The nanobody covered a largely β-stranded surface of its target, a cupin type-2 domain-containing protein from the Parcubacteria group, along with nearby loops and part of a helix. The structures were all modeled, so read every effect on binding as a prediction, not a measurement.

Target sequence: MENKEKIKQRMLREGFSIISEYDDPPNEVFPDHDHPGDQLLIIVRGSIEVTVSGKTSILKPRDEIFFPAKVVHKAKIGPEGCLYIDGERPAAQE

Starting nanobody: QVQLQESGGGLVQAGGSLRLSCAASGSDFSNYQMGWYRQAPGKQREFVAISFLELEIYAGSVKGRFTISRDNAKNTVYLQMNSLEPEDTAVYYCNVLESGRQYWGQGTQVTVSA

The two are predicted to dock like this:
């Protein structure tokens, strides 16, 4: 059970108000980008390669990564594709 | 329950160094994001550094001066702070992200005198 709905509910409780589900095709490339707000990614199926400041990690099911606002990163979808949940919220002002 | 315990704070002169430690318990956090935030008096809490797997992420204001590292066998994250400036004075909080939830320590005071 992927439990996608439980993931979305947890993101809402943590203040992520824009929640999207993506099922991206194998080897799709996302070049360097950032977001004006905070971003949380949670991997449900497949894999995604994430690079920040020249360092790379492969994220697998149940892995999560939090990008504070304006942190530049790039990504490449793994060879089996990747299903992930993306939550965004305004940058922390607390 | 997840528990975070910071240590290593103190008083240091400008230009000095400190090393903060944060021991986590209640789970194995080897595959979770751990990091450091800080809050100066009268200011909002701000991001300092994050460690996740092979990734290290730094706020612009500390990049090149601070180094985050971790020892997964000890479930511990460290912050090496070099070339400290009075503007680095703050309470430093350890943070763990687990399943969309952030956990926070009680904080450790770092004071940098001119």
């Amino acid at each position: 059970m992927e439990n996608k709905e439980k993931i979305k509910q947890r993101m809402l409780r943590e203040g992520f108000s824009i929640i999207s589900e993506y099922d991206d095709p194998p080897n799709e490339v996302f070049p360097d980008h950032d977001h004006p707000g905070d971003q949380l990614l949670i991997i449900v199926r497949g894999s995604i390669e994430v690079t920040v400041s020249g360092k790379t990690s492969i994220l697998k099911p149940r892995d999560e990564i939090f990008f504070p606002a304006k942190v530049v990163h790039k990504a490449k979808i793994g060879p089996e594709g990747c299903l992930y949940i993306d939550g965004e919220r305004p940058a922390a002002q607390e | 329950q997840v528990q975070l315990q910071e240590s290593g704070g103190g008083l240091v002169q400008a230009g000095g160094s400190l090393r903060l430690s944060c021991a986590a318990s209640g789970s194995d956090f080897s595959n979770y994001q751990m990091g450091w935030y800080r809050q100066a008096p009268g200011k909002q809490r701000e991001f300092v550094a994050i460690s996740f797997l092979e990734l290290e992420i730094y706020a612009g204001s500390v990049k090149g001066r601070f180094t985050i590292s971790r020892d997964n066998a000890k479930n511990t994250v460290y912050l090496q702070m070099n070339s400290l400036e009075p503007e680095d004075t703050a309470v430093y909080y350890c943070n763990v992200l687990e399943s969309g939830r952030q956990y926070w320590g009680q904080g450790t005071q770092v004071t940098v005198s001119a």

Residues are numbered sequentially along each chain, not by an antibody scheme. Each design was built on and compared with the reference, the best design so far, which at first was the starting nanobody.

## Design 1: Positions 31 and 54

Replacing Asn31 with Arg in CDR1 and Glu54 with Asn in CDR2 gave a design predicted to bind far better. Asn31 had made no lasting contact, whereas Arg31 formed a salt bridge with target Asp63, despite lying near the target's positive Lys60. Glu54 had rested against target Ser57; Asn54 hydrogen-bonded to it through its own backbone and also bonded to the backbone of target Thr56. Binder Leu97 gained packing against target Leu40 and Glu64. Either replacement could have driven the gain, and both entered the new reference.

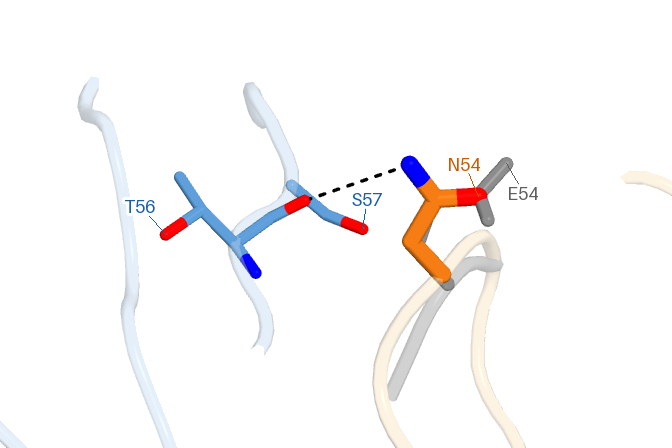
Glu54 (gray) to Asn (orange), with target Thr56 and Ser57 in blue. In every panel, a dashed line is a polar contact in that particular model; the discussion ignores those that don't recur across predictions.

## Design 2: Positions 57 and 101

Ile57 to Lys in CDR2, paired with Arg101 to Val in CDR3, underperformed badly in silico. Ile57 had nestled against target Val52, Phe67 and Val71, and Arg101 against target Glu14. The new complex could not be modeled reliably. A charge facing that hydrophobic patch was a plausible liability, but the two replacements could not be judged separately.

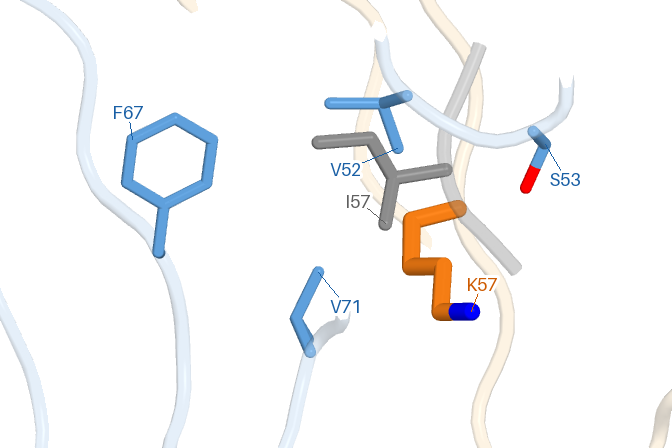
Ile57 to Lys, beside target Val52, Phe67 and Val71.

## Design 3: Position 101

With Arg101 to Asn alone, the nanobody was predicted to bind worse. The shorter side chain no longer reached target Glu14, and binder Leu97 lost its packing against target Leu40 and Phe66. Arginine's length and charge may have helped hold CDR3 against the helix.

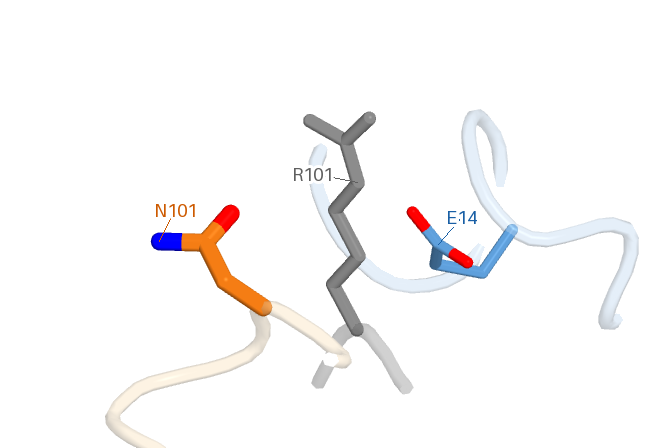
Arg101 to Asn, with target Glu14.

## Design 4: Positions 54 and 56

Asn54 to Glu and Glu56 to Thr, both in CDR2, left predicted binding about the same, and the reference stood. Glu54 hydrogen-bonded to target Ser57 but not Thr56. At binder position 56, threonine gave up a salt bridge with target Lys55 and only grazed target Val52. Since the original glutamate returned to position 54 at no evident cost, Arg31 became the likelier source of the first gain.

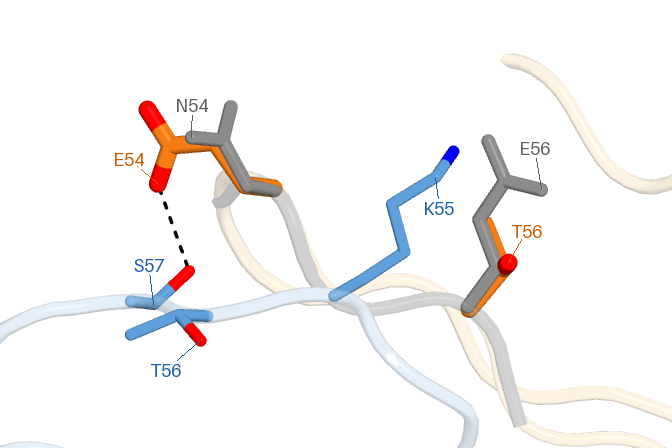
Asn54 to Glu and Glu56 to Thr, near target Lys55, Thr56 and Ser57.

## Design 5: Position 31

Arg31 to Lys underperformed by a wide margin in silico. Although still positive, lysine found no stable partner, and the salt bridge with target Asp63 disappeared. Binder Phe52 also shifted from target Asp63 to Glu64. Charge alone was apparently insufficient: the site seemed to need arginine's longer reach and its broad, hydrogen-bonding guanidinium group.

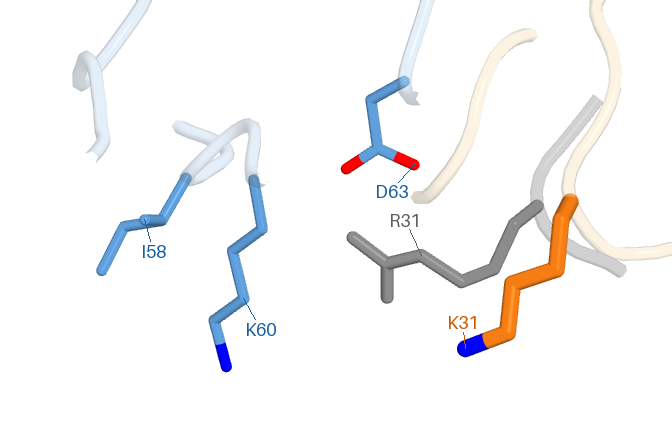
Arg31 to Lys, with target Ile58, Lys60 and Asp63.

## Design 6: Position 99

Changing Ser99 to Tyr in CDR3 produced a design predicted to bind worse. Tyrosine kept serine's backbone hydrogen bonds to target Arg10 and Glu64 and added packing against target Arg62. Elsewhere, however, binder Phe52 parted from target Asp63, and binder Gln102 from target Phe66. Accommodating the ring may have cost more than its new contact returned.

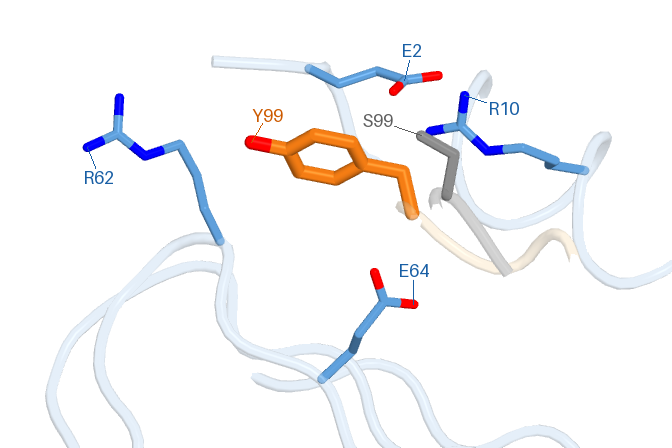
Ser99 to Tyr, among target Arg10, Arg62 and Glu64.

## Design 7: Position 97

Leu97 to Tyr, also in CDR3, was predicted to bind far worse. Leucine had fitted among target Leu40, Glu64, Ile65 and Phe66. Tyrosine exchanged all that packing for a hydrogen bond to target Glu14, which in turn lost contact with binder Arg101. The larger, more polar side chain probably did not fit this mostly hydrophobic spot.

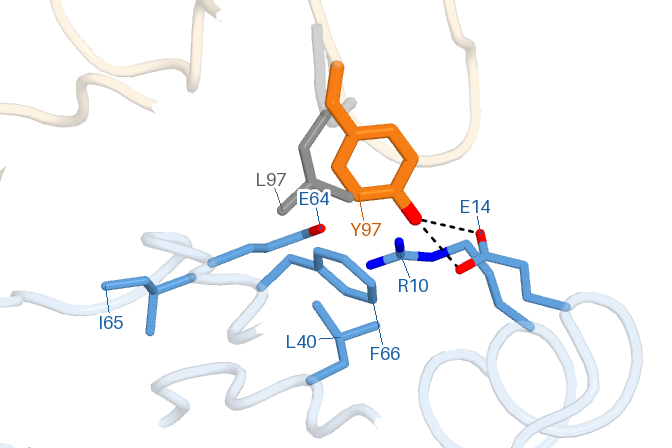
Leu97 to Tyr, with target Glu14, Leu40, Glu64, Ile65 and Phe66.

## Design 8: Positions 31 and 55

Together, Arg31 to Ile and Leu55 to Ile greatly underperformed in silico. No dependable bound arrangement emerged, so the new contacts were unknown. Isoleucine could not have kept the salt bridge to target Asp63. The CDR2 replacement may also have disturbed the packing of Leu55 against target Val50, Lys55, Thr56 and Ser57.

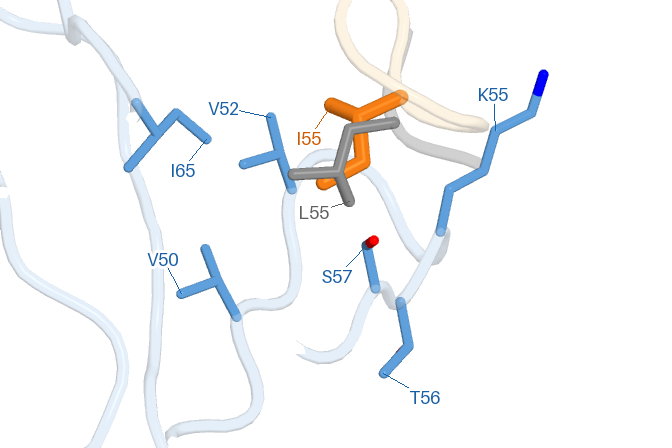
Leu55 to Ile, near target Val50, Lys55, Thr56 and Ser57.

## Design 9: Positions 55 and 57

The design combining Leu55 to Val with Ile57 to Phe was predicted to bind worse. Val55 lost target Val50 and Lys55, while picking up target Val52 and a backbone hydrogen bond to Ser57. Phe57 kept isoleucine's partners and added target Pro68. Valine's shorter reach or phenylalanine's bulk could have been responsible; either way, the added contacts did not compensate.

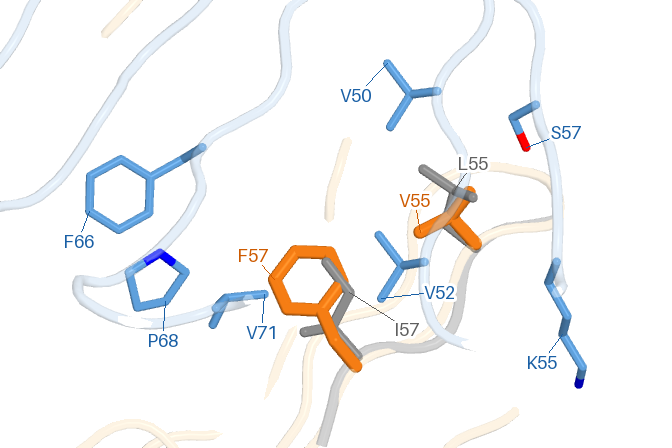
Leu55 to Val and Ile57 to Phe, with target Val50, Val52, Ser57, Pro68 and Val71.

## Design 10: Positions 53 and 57

Leu53 to Tyr with Ile57 to Ser, both in CDR2, underperformed severely in silico. Leu53 had leaned on target Ser57, and Ile57 on the hydrophobic patch around target Phe67. The altered nanobody's placement was too uncertain to interpret. As in design 2, a polar residue at position 57 was suspect, but again it was not tested alone.

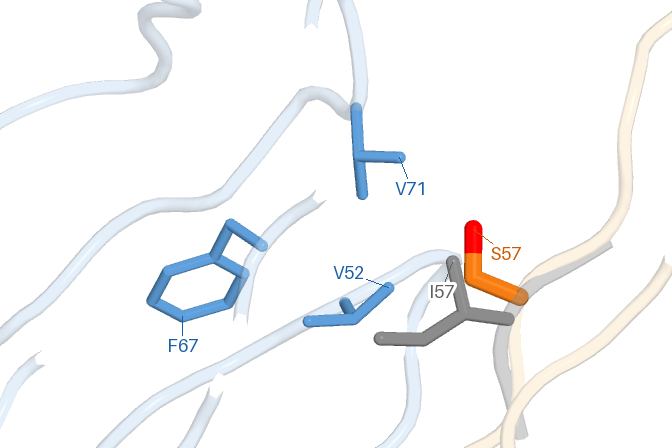
Ile57 to Ser, beside target Val52, Phe67 and Val71.

## Design 11: Position 54

Asn54 to Asp roughly matched the reference in silico and was not kept. Aspartate retained the backbone hydrogen bond to target Ser57 but lost the bond to target Thr56. Asparagine, aspartate and glutamate had now all been tolerated, suggesting that the choice among these polar side chains mattered little.

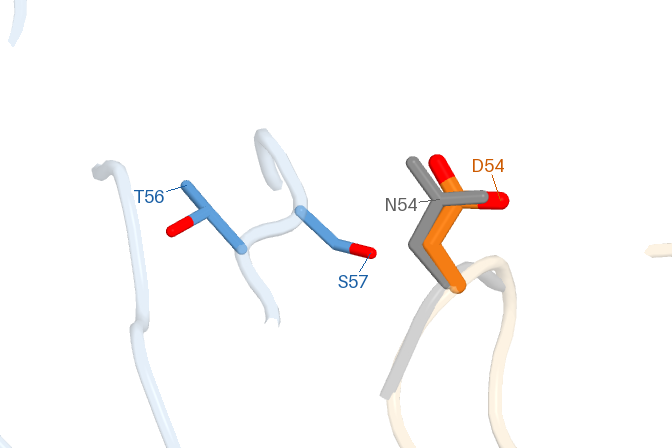
Asn54 to Asp, with target Thr56 and Ser57.

## Design 12: Position 56

Predicted binding held steady after Glu56 to Ile, so the reference remained. The salt bridge with target Lys55 gave way to a glancing contact with target Val52, much as with threonine in design 4. This bridge appeared dispensable, perhaps because pairing the charges barely repaid the cost of removing their water.

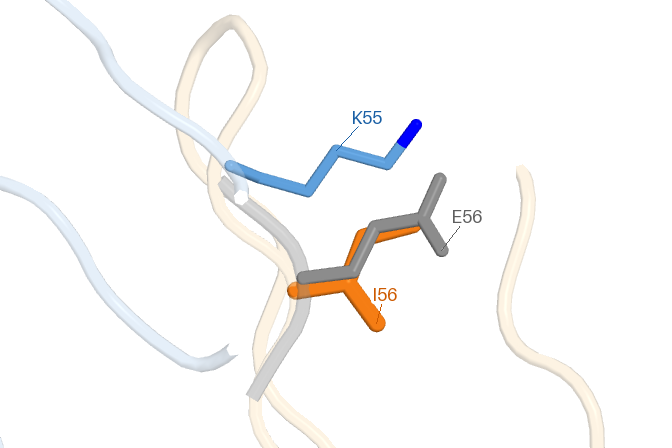
Glu56 to Ile, with target Lys55.

## Design 13: Position 50

Ile50 to Leu in CDR2 outperformed the reference in silico and was carried forward. Both isomers sat against target Pro68, while binder Ile57 lost contact with target Val52 and binder Gln102 with target Phe66. These contacts did not explain the gain, although moving the side chain's branch away from the backbone may have eased the fit.

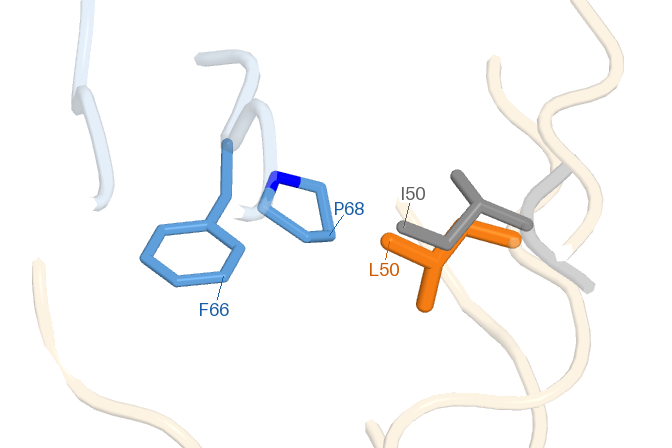
Ile50 to Leu, near target Phe66 and Pro68.

## Design 14: Position 53

Against the new reference, Leu53 to Phe was predicted to bind worse. Where leucine had packed against target Ser57, the ring merely brushed that residue and target Asp63. Neighboring binder Asn54 also lost its backbone hydrogen bond to Ser57. The rigid ring may have kept CDR2 from settling along the target strand.

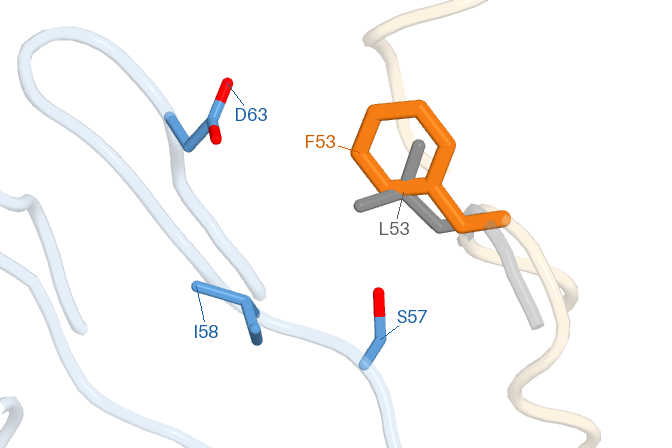
Leu53 to Phe, with target Ser57, Ile58 and Asp63.

## Design 15: Position 52

Phe52 to Tyr in CDR2 underperformed sharply in silico. The ring still touched target Leu59 and Ile65, but moved from target Asp63 to Glu64, gaining a hydrogen bond to its backbone. Along the loop, binder Leu53 lost its packing against target Ser57, and Leu55 against target Val50. Satisfying the added hydroxyl seemed to pull these neighbors out of place.

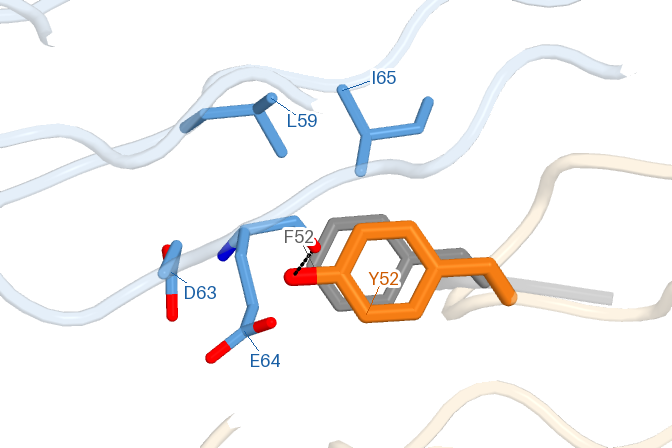
Phe52 to Tyr, among target Leu59, Asp63, Glu64 and Ile65.

## Design 16: Positions 55 and 57

With Leu55 to Ile and Ile57 to Val, the nanobody was predicted to bind far worse. Ile55 traded target Thr56 for Val52 and Ile65, while the smaller Val57 lost target Phe67 and kept only Val71. In the binder's framework, Phe47 lost contact with target Val71. Neither replacement was isolated, but both preserved hydrophobicity, suggesting that exact shape mattered here.

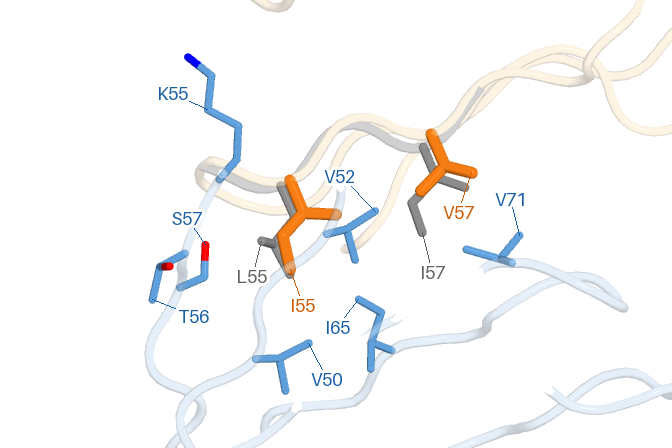
Leu55 to Ile and Ile57 to Val, with target Val50, Val52, Thr56, Ile65 and Val71.

## Design 17: Position 102

Gln102 to Phe in CDR3 was predicted to bind better and became the reference. Glutamine had hydrogen-bonded to target Arg89. Phenylalanine instead lay against target Glu14, Phe16 and Phe66, with its backbone bonding to Glu14, while binder Arg101 moved over to target Arg10. Joining the target's aromatic rings probably buried enough nonpolar surface to outweigh the lost bond.

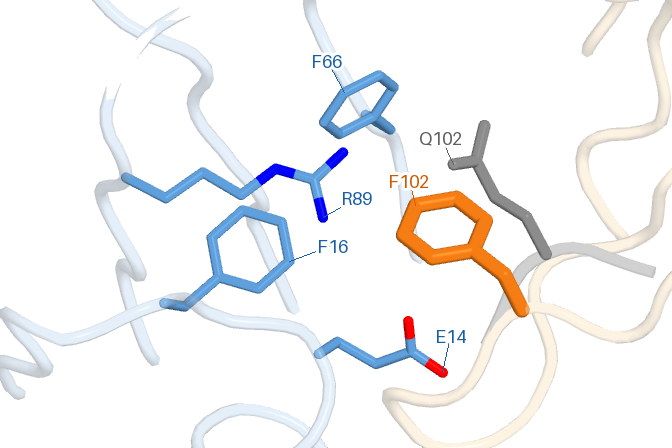
Gln102 to Phe, with target Glu14, Phe16, Phe66 and Arg89.

## Design 18: Position 99

Ser99 to Asp performed on a par with the reference in silico and was not adopted. Aspartate kept the backbone hydrogen bond to target Glu64, lost the bonds to target Glu2 and Arg10, and placed its negative charge near that of Glu64. The contacts did not reveal why these changes cost so little.

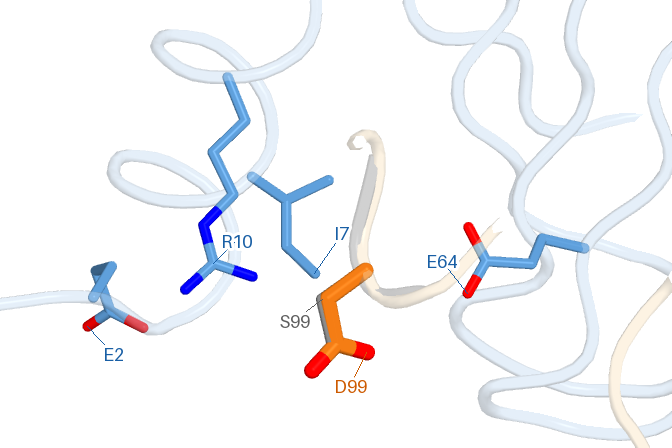
Ser99 to Asp, near target Glu2, Arg10 and Glu64.

## The resulting nanobody

Design 17 was the best overall, carrying Asn31 to Arg, Ile50 to Leu, Glu54 to Asn and Gln102 to Phe. It was predicted to bind far better than the starting nanobody, with a confidently modeled interface.

Final sequence: QVQLQESGGGLVQAGGSLRLSCAASGSDFSRYQMGWYRQAPGKQREFVALSFLNLEIYAGSVKGRFTISRDNAKNTVYLQMNSLEPEDTAVYYCNVLESGRFYWGQGTQVTVSA

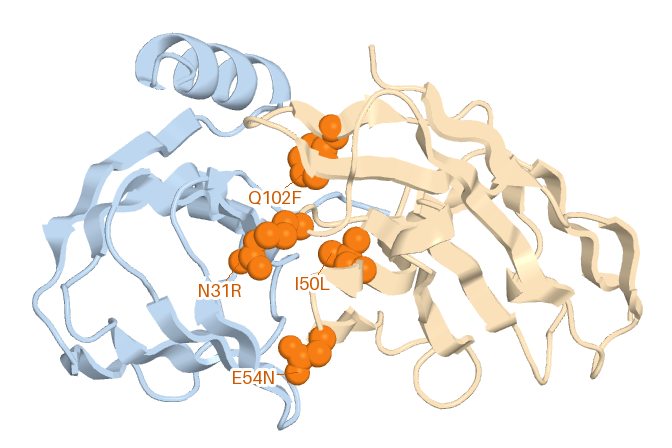
The final complex, with the target in pale blue, the binder in pale orange and the replaced side chains as orange spheres.

## What this target wants

The predictions favored closely fitted hydrophobic packing, supported by an arginine at binder position 31 facing target Asp63. In CDR2, they preferred Leu50 against target Pro68, Phe52 against Leu59, Leu53 against Ser57, Leu55 against Val50, and Ile57 against Phe67 and Val71, although binder positions 55 and 57 were only tested in paired replacements. In CDR3, they favored Leu97 and Phe102 around target Phe66, with the long Arg101 beside the helix.

Binder position 54 accepted several polar side chains, position 56 did not need its charge, and position 99 tolerated serine or aspartate. The predictions argued against lysine at 31, asparagine at 101, a ring hydroxyl at 52, aromatic bulk at 53, 97 or 99 and, less certainly, β-branching at 55 and polar or smaller residues at 57. A new hydrogen bond did not rescue predicted binding when it came at the expense of established packing.